# Reshaping a minibinder against a glutaminase STAS domain

The starting design is a 63-residue minibinder that lays its second strand alongside a strand of its target, the STAS domain of glutaminase 1 from Bradyrhizobium diazoefficiens.

Target sequence: REILAAHEQEVRIIELVGTLSLSAVDYVSRRLAGRPRPQFVIFDLHRVTSTTRAGARLVAEAFEELAALNVTVVLSGVRRASKEWNTLREWTAELKNVRDFYLLDTAIEWAED

Starting binder: EIFILYRRLKHKGKTYPVLTFINVKEKELPKVIDELKKENDGDDIVVLNSEDAEELFDKLFFN

Modelled complex:
Amino acid sequence: REILAAHEQEVRIIELVGTLSLSAVDYVSRRLAGRPRPQFVIFDLHRVTSTTRAGARLVAEAFEELAALNVTVVLSGVRRASKEWNTLREWTAELKNVRDFYLLDTAIEWAED
Amino acid sequence: EIFILYRRLKHKGKTYPVLTFINVKEKELPKVIDELKKENDGDDIVVLNSEDAEELFDKLFFN
Repeated sequence: REILAAHEQEVRIIELVGTLSLSAVDYVSRRLAGRPRPQFVIFDLHRVTSTTRAGARLVAEAFEELAALNVTVVLSGVRRASKEWNTLREWTAELKNVRDFYLLDTAIEWAED
Repeated sequence: EIFILYRRLKHKGKTYPVLTFINVKEKELPKVIDELKKENDGDDIVVLNSEDAEELFDKLFFN
């Protein structure tokens, strides 16, 4: 309802739950193409319970596509105990306009600065 | 297999629209929705089909 508040419109939050999949990131990227875009999109991953190495790589590539639309892609809720998650971080560390944070609160505060 | 819903998140006095993509087995979905309702006080959770999700995404994320 209050989605038209000017200050909150610069940051958008996408929550992923369960298995990390390319479909959600690709969906967002396709919808943003050719349109006025938010400055920041935060993908909150704290409820992601499963990733595969191949899936994480494909998702990182999709984040790169999204970032190429002049959107700063922010990841939050990254679980550090998973090898698949560390693979995602390795791929995203090389990308422009992709930043990661452990907590969603920190990611929001960073994007609002 | 992917379910899309809309919810709201409060952070430091501000409310942010959140589009949630749930990718779990169908038998797991009710549990996940129930957990999300608990965290969101049972309010402002709307399950979307793909067409409604596209319309809502455009409305909430580009305005």

Binder Leu19, Phe21 and Asn23 form backbone hydrogen bonds with target Ile13, Glu15, Val17 and Thr19. On one side, the binder's second helix spreads Phe57, Phe61 and Phe62 over a nonpolar patch rimmed with arginines. On the other, its hairpin meets the target helix bearing Ile108.

All structures and binding effects here come from computational prediction, not laboratory measurement. Each candidate makes substitutions in the parent sequence, the best binder so far.

## Arg8→Pro and Ile22→Val

I read this pair as a slight gain for predicted binding. Binder position 8 has no stable target contact either way, and the smaller Val22 still rests against target Val17, so the contacts leave the gain unexplained. Both substitutions carry forward.

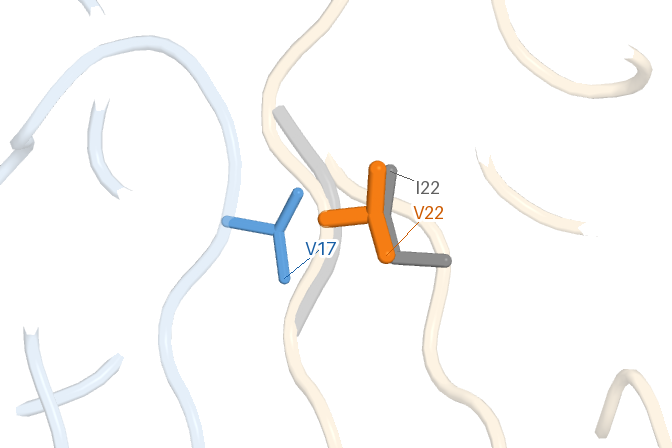
Ile22→Val beside target Val17, with the old side chain gray, the new one orange and the target residue blue. These views use one predicted model apiece and draw its polar contacts as dashes; the description keeps to bonds found in a majority of the models.

## Ile2→Met, Val46→Glu and Leu60→Ile

Introduce these three and you get an improvement in modelled binding. On the binder's first strand, Ile2 only grazes the target, whereas the longer, flexible methionine settles against target Ser23 and Ala24. That is a plausible cause, since binder Glu46 makes no lasting contact and Ile60 keeps the backbone hydrogen bond to target Arg12. All three join the parent sequence.

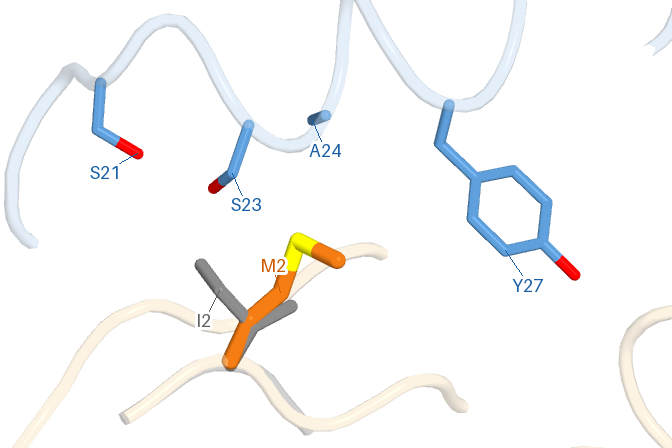
Ile2→Met with target Ser21, Ser23, Ala24 and Tyr27.

## Lys14→Tyr, Leu19→Glu and Asp58→Glu

Under these substitutions, predicted affinity goes down sharply. The pose shifts, and binder positions 14 and 58 lose their salt bridges. Binder Glu19 pairs with target Arg12 and Arg31, but also puts a charge against nonpolar target Ile14, which probably suits leucine better. The parent sequence stays.

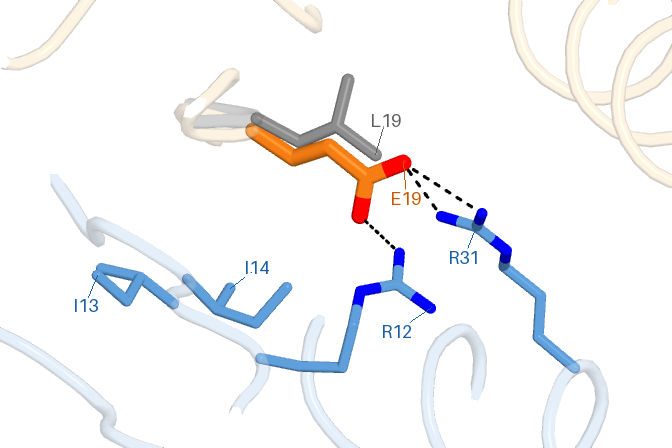
Leu19→Glu with target Arg12, Ile13, Ile14 and Arg31.

## Tyr16→Asn, Val18→Lys, Glu54→Ile and Phe61→Tyr

This set amounts to a large loss for computed binding. Binder Asn16 gives up tyrosine's contacts with target Ile13, Ile108 and Glu112, while Lys18 brings charge beside that same Ile13. Binder Ile54 cannot form the salt bridge to target Arg31, and Tyr61 loses touch with target Ile14. Poorer nonpolar coverage seems likely to matter, though no substitution is isolated. None is kept.

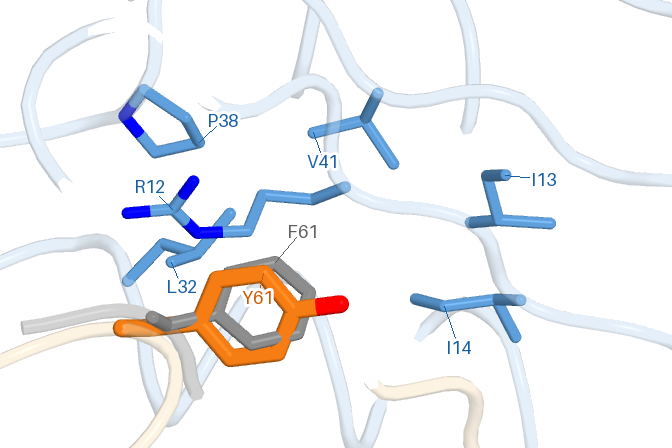
Phe61→Tyr among target Arg12, Ile14, Leu32 and Pro38.

## His11→Thr and Asp41→Gly

Make these two changes and the prediction is a decline in binding. Binder His11 lies against target Asp105 and Ile108; threonine instead hydrogen-bonds to target Glu2, and binder Lys12 loses its salt bridge to target Glu109. Binder position 41 has no steady partner, though glycine could loosen its loop. Both are set aside.

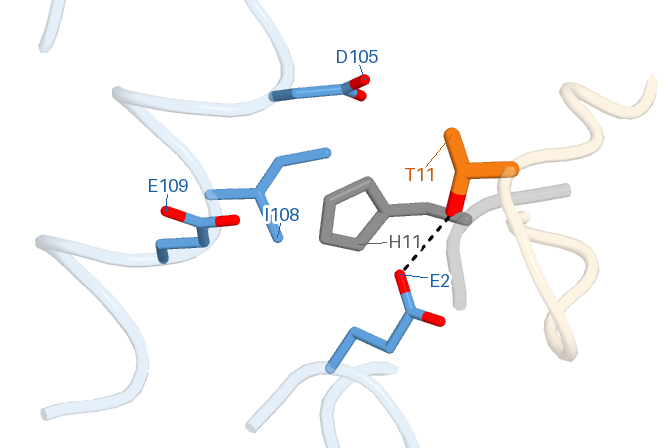
His11→Thr with target Glu2, Asp105, Ile108 and Glu109.

## Phe21→Asn, Glu54→Tyr and Phe62→Gln

With this trio, expected affinity falls steeply. Binder Asn21 preserves the strand pairing but abandons the ring's contacts with target Ile14, Leu16 and Tyr27. Binder Gln62 lets go of target Leu32 and Pro36, and Tyr54 forfeits the salt bridge to target Arg31. Polar amides are probably poor cover for these greasy surfaces. The parent sequence stands.

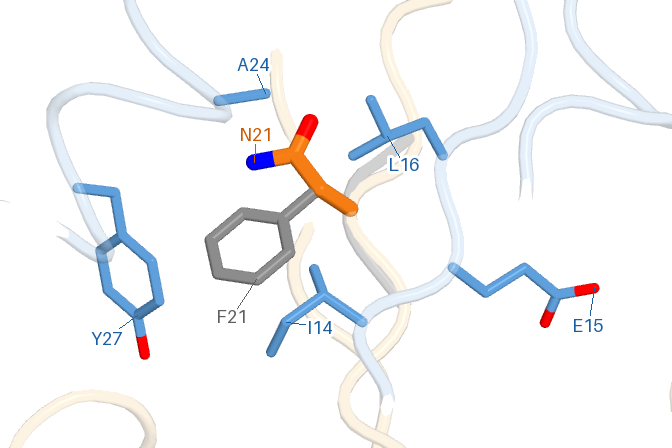
Phe21→Asn with target Ile14, Leu16, Ala24 and Tyr27.

## Asn23→Tyr and Asp58→Glu

As I see it, this pair is a non-event for predicted binding. Binder Tyr23 keeps the backbone hydrogen bonds to target Val17 and Thr19, which need no particular side chain. Binder Glu58 retains the salt bridges to target Arg31 and Arg35 here, so glutamate need not break them. Neither is adopted.

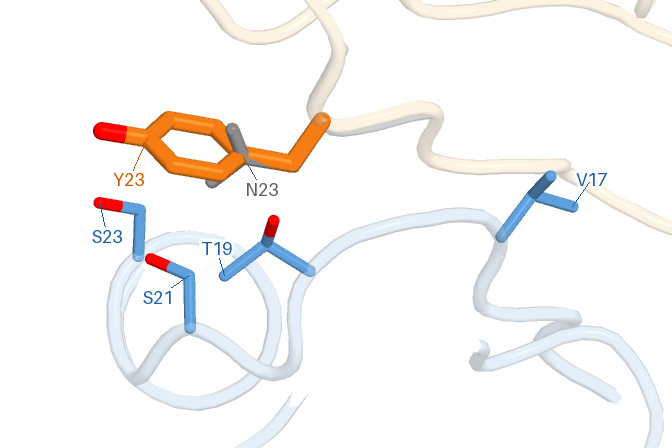
Asn23→Tyr with target Val17, Thr19, Ser21 and Ser23.

## Lys14→Tyr, Phe21→Ile, Glu54→Tyr and Phe62→Gln

Combine these four and you get a steep decline in modelled binding. Binder Ile21 still reaches target Ile14, Leu16 and Ala24, but misses Tyr27. Both new tyrosines remove salt bridges, and binder Gln62 only brushes target Arg35. Keeping position 21 nonpolar is apparently not enough amid these losses, and the candidate is dropped.

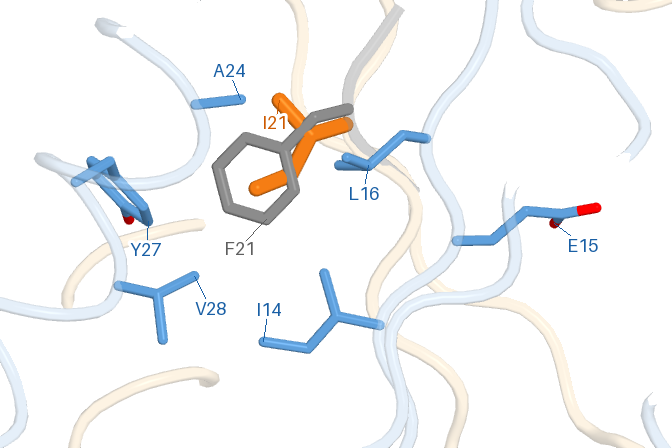
Phe21→Ile with target Ile14, Leu16, Ala24 and Tyr27.

## Arg7→Tyr, His11→Ile and Glu39→Asp

Under these changes, computed affinity holds steady. Binder Tyr7 replaces a salt bridge to target Glu15 with a hydrogen bond, Ile11 only skims the target helix, and Asp39 preserves the charge pair with target Arg47. Keeping those polar partners engaged may explain the tolerance. Nothing carries forward.

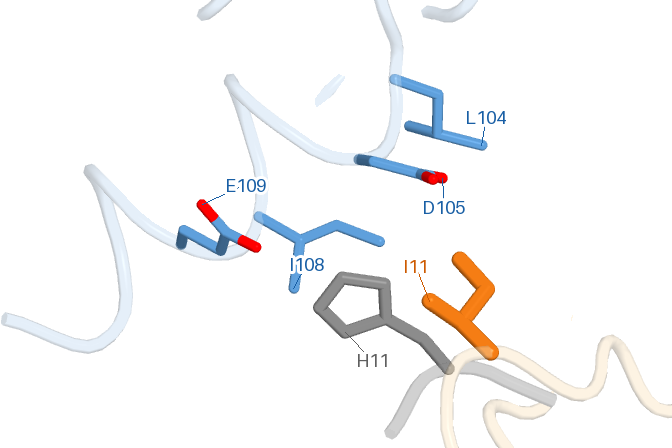
His11→Ile with target Leu104, Asp105, Ile108 and Glu109.

## His11→Ile, Glu28→Asp, Glu39→Asp and Asn40→Thr

I count this group as neutral for predicted binding. Binder Ile11 now nestles against target Leu104, Asp105 and Ile108, suggesting that histidine is replaceable. Binder Asp39 again pairs with target Arg47, while binder positions 28 and 40 stay out of steady contact. The parent sequence is unchanged.

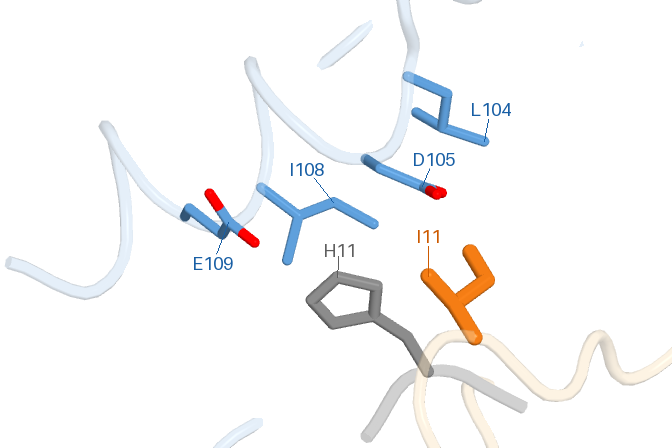
His11→Ile beside target Leu104, Asp105, Ile108 and Glu109.

## Arg7→Tyr, Pro8→Arg, Glu51→Lys and Leu56→Val

Introduce these and you get a slight improvement in expected binding. Binder Tyr7 trades the salt bridge for both packing and a hydrogen bond with target Glu15. The other three make no stable contact, but binder Leu19 regains a backbone hydrogen bond to target Ile13. Removing proline, which lacks a backbone NH, may help the sheet, although its share is uncertain. All four are kept.

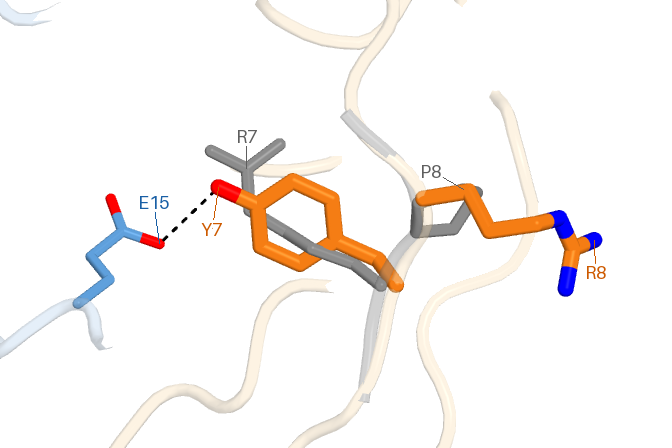
Arg7→Tyr and Pro8→Arg with target Glu15.

## Asn40→Val, Glu54→Ala and Lys59→Glu

With these substitutions, modelled affinity goes up slightly. Binder Ala54 gives up the salt bridge to target Arg31, suggesting it is dispensable, and gains a backbone hydrogen bond to target Tyr27. Binder Glu59 newly touches target Ile3, while Val40 has no steady partner. The credit cannot be divided, and all three enter the parent sequence.

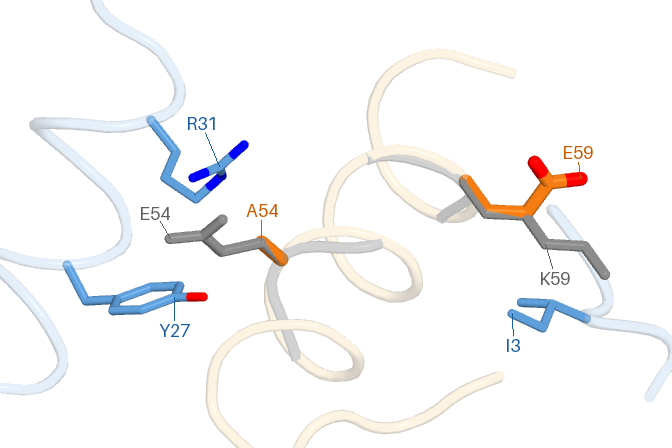
Glu54→Ala and Lys59→Glu with target Ile3, Tyr27 and Arg31.

## His11→Thr and Pro30→Asp

To my eye, this pair makes no real difference to predicted binding. Binder Thr11 exchanges histidine's packing for a hydrogen bond to target Asp105, and binder position 30 stays off the interface. The earlier decline with threonine may therefore reflect Gly41 or the different parent sequence. Neither substitution is retained.

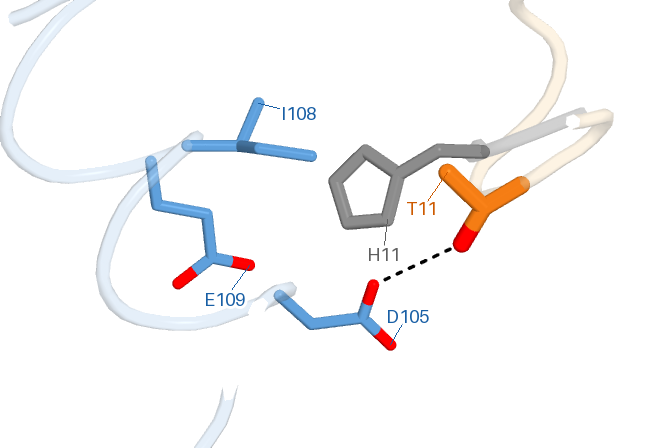
His11→Thr with target Asp105, Ile108 and Glu109.

## Val47→Leu and Asp52→Glu

Make these swaps and you get no shift in computed binding. Both preserve side-chain character at binder positions without a lasting target contact, which fits the result. The parent sequence stays.

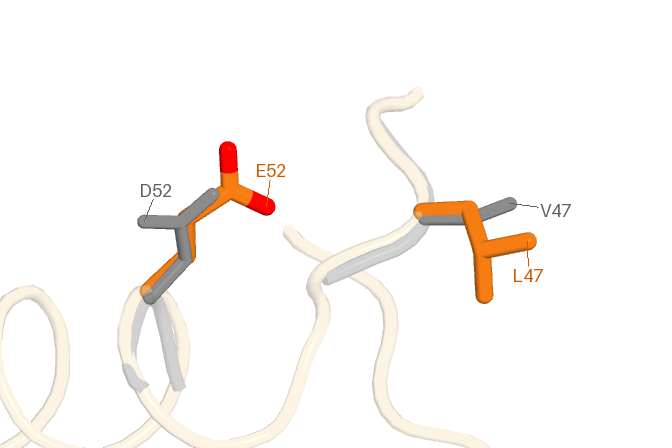
Asp52→Glu and Val47→Leu, with no target residue near enough to draw.

## Thr15→Ile, Val47→Leu and Asp52→Glu

Under this combination, expected affinity stays level. Binder Ile15 keeps the contact with target Leu4 and adds a backbone hydrogen bond to target Gln9, while binder Glu52 pairs with target Arg1. Contacts near the target's N-terminus vary between candidates and may be worth little. None of the three is kept.

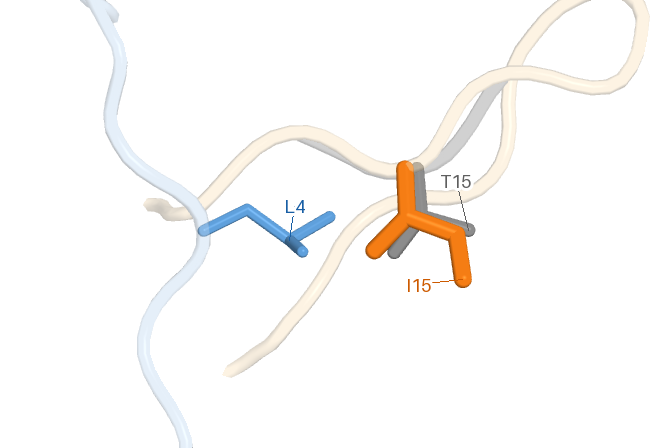
Thr15→Ile beside target Leu4.

## Leu36→Ile, Glu39→Asp and Glu46→Phe

I read these as a non-event for modelled binding. Binder Ile36 and Asp39 still engage target Arg47, through packing and charge respectively. Binder Phe46 loses glutamate's salt bridge to target Arg1 at no evident net cost. The parent sequence stands.

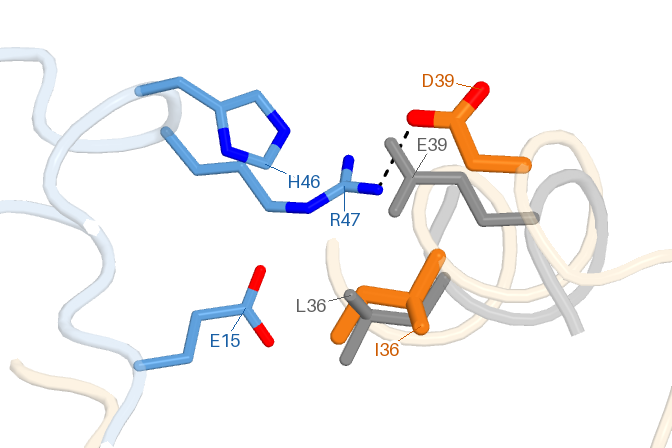
Glu39→Asp and Leu36→Ile with target Glu15, His46 and Arg47.

## Arg8→Leu and Thr15→Lys

Introduce this pair and predicted binding hardly moves. Both binder positions switch from target Leu4 to Glu2, with lysine forming a salt bridge. Binder Lys14 loses its bridge to target Glu112, so the changes may cancel. Neither carries forward.

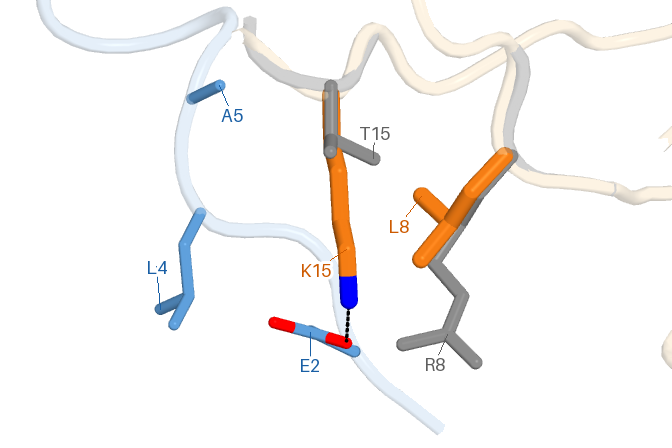
Thr15→Lys and Arg8→Leu with target Glu2, Leu4 and Ala5.

## The resulting design

The best design is the parent sequence established by Asn40→Val, Glu54→Ala and Lys59→Glu. It also carries Ile2→Met, Arg7→Tyr, Ile22→Val, Val46→Glu, Glu51→Lys, Leu56→Val and Leu60→Ile. It is predicted to bind far better than the start, with a confidently modelled interface.

Final binder: EMFILYYRLKHKGKTYPVLTFVNVKEKELPKVIDELKKEVDGDDIEVLNSKDAAEVFDEIFFN

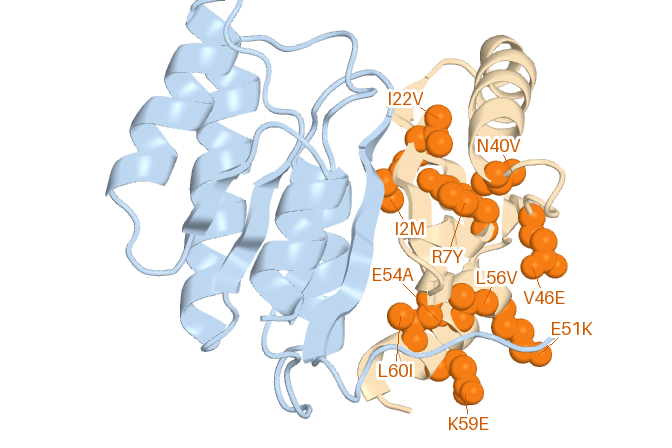
The final complex, with the target pale blue, the binder pale orange and side chains that differ from the start as orange spheres.

## What this target wants

The predictions favor backbone pairing through binder positions 19, 21 and 23, supported by largely nonpolar side chains. Binder Tyr16, Val18, Leu19 and Phe21 cover target Ile13, Ile14 and Leu16, while binder Phe57, Phe61 and Phe62 surround target Leu32.

At the rim, they favor an acid at binder position 58 for target Arg31 and Arg35, another at 39 for target Arg47, and a hydrogen-bond donor at 7 for target Glu15. Binder Met2 and a small Ala54 accompany predicted gains, and binder positions 11, 15 and 23 can accept quite different side chains.

They disfavor combinations that put charged or polar residues at binder positions 16, 18, 19, 21 or 62. Every large predicted loss includes such a substitution, though never alone, so preserve that nonpolar coverage before adding new polar contacts.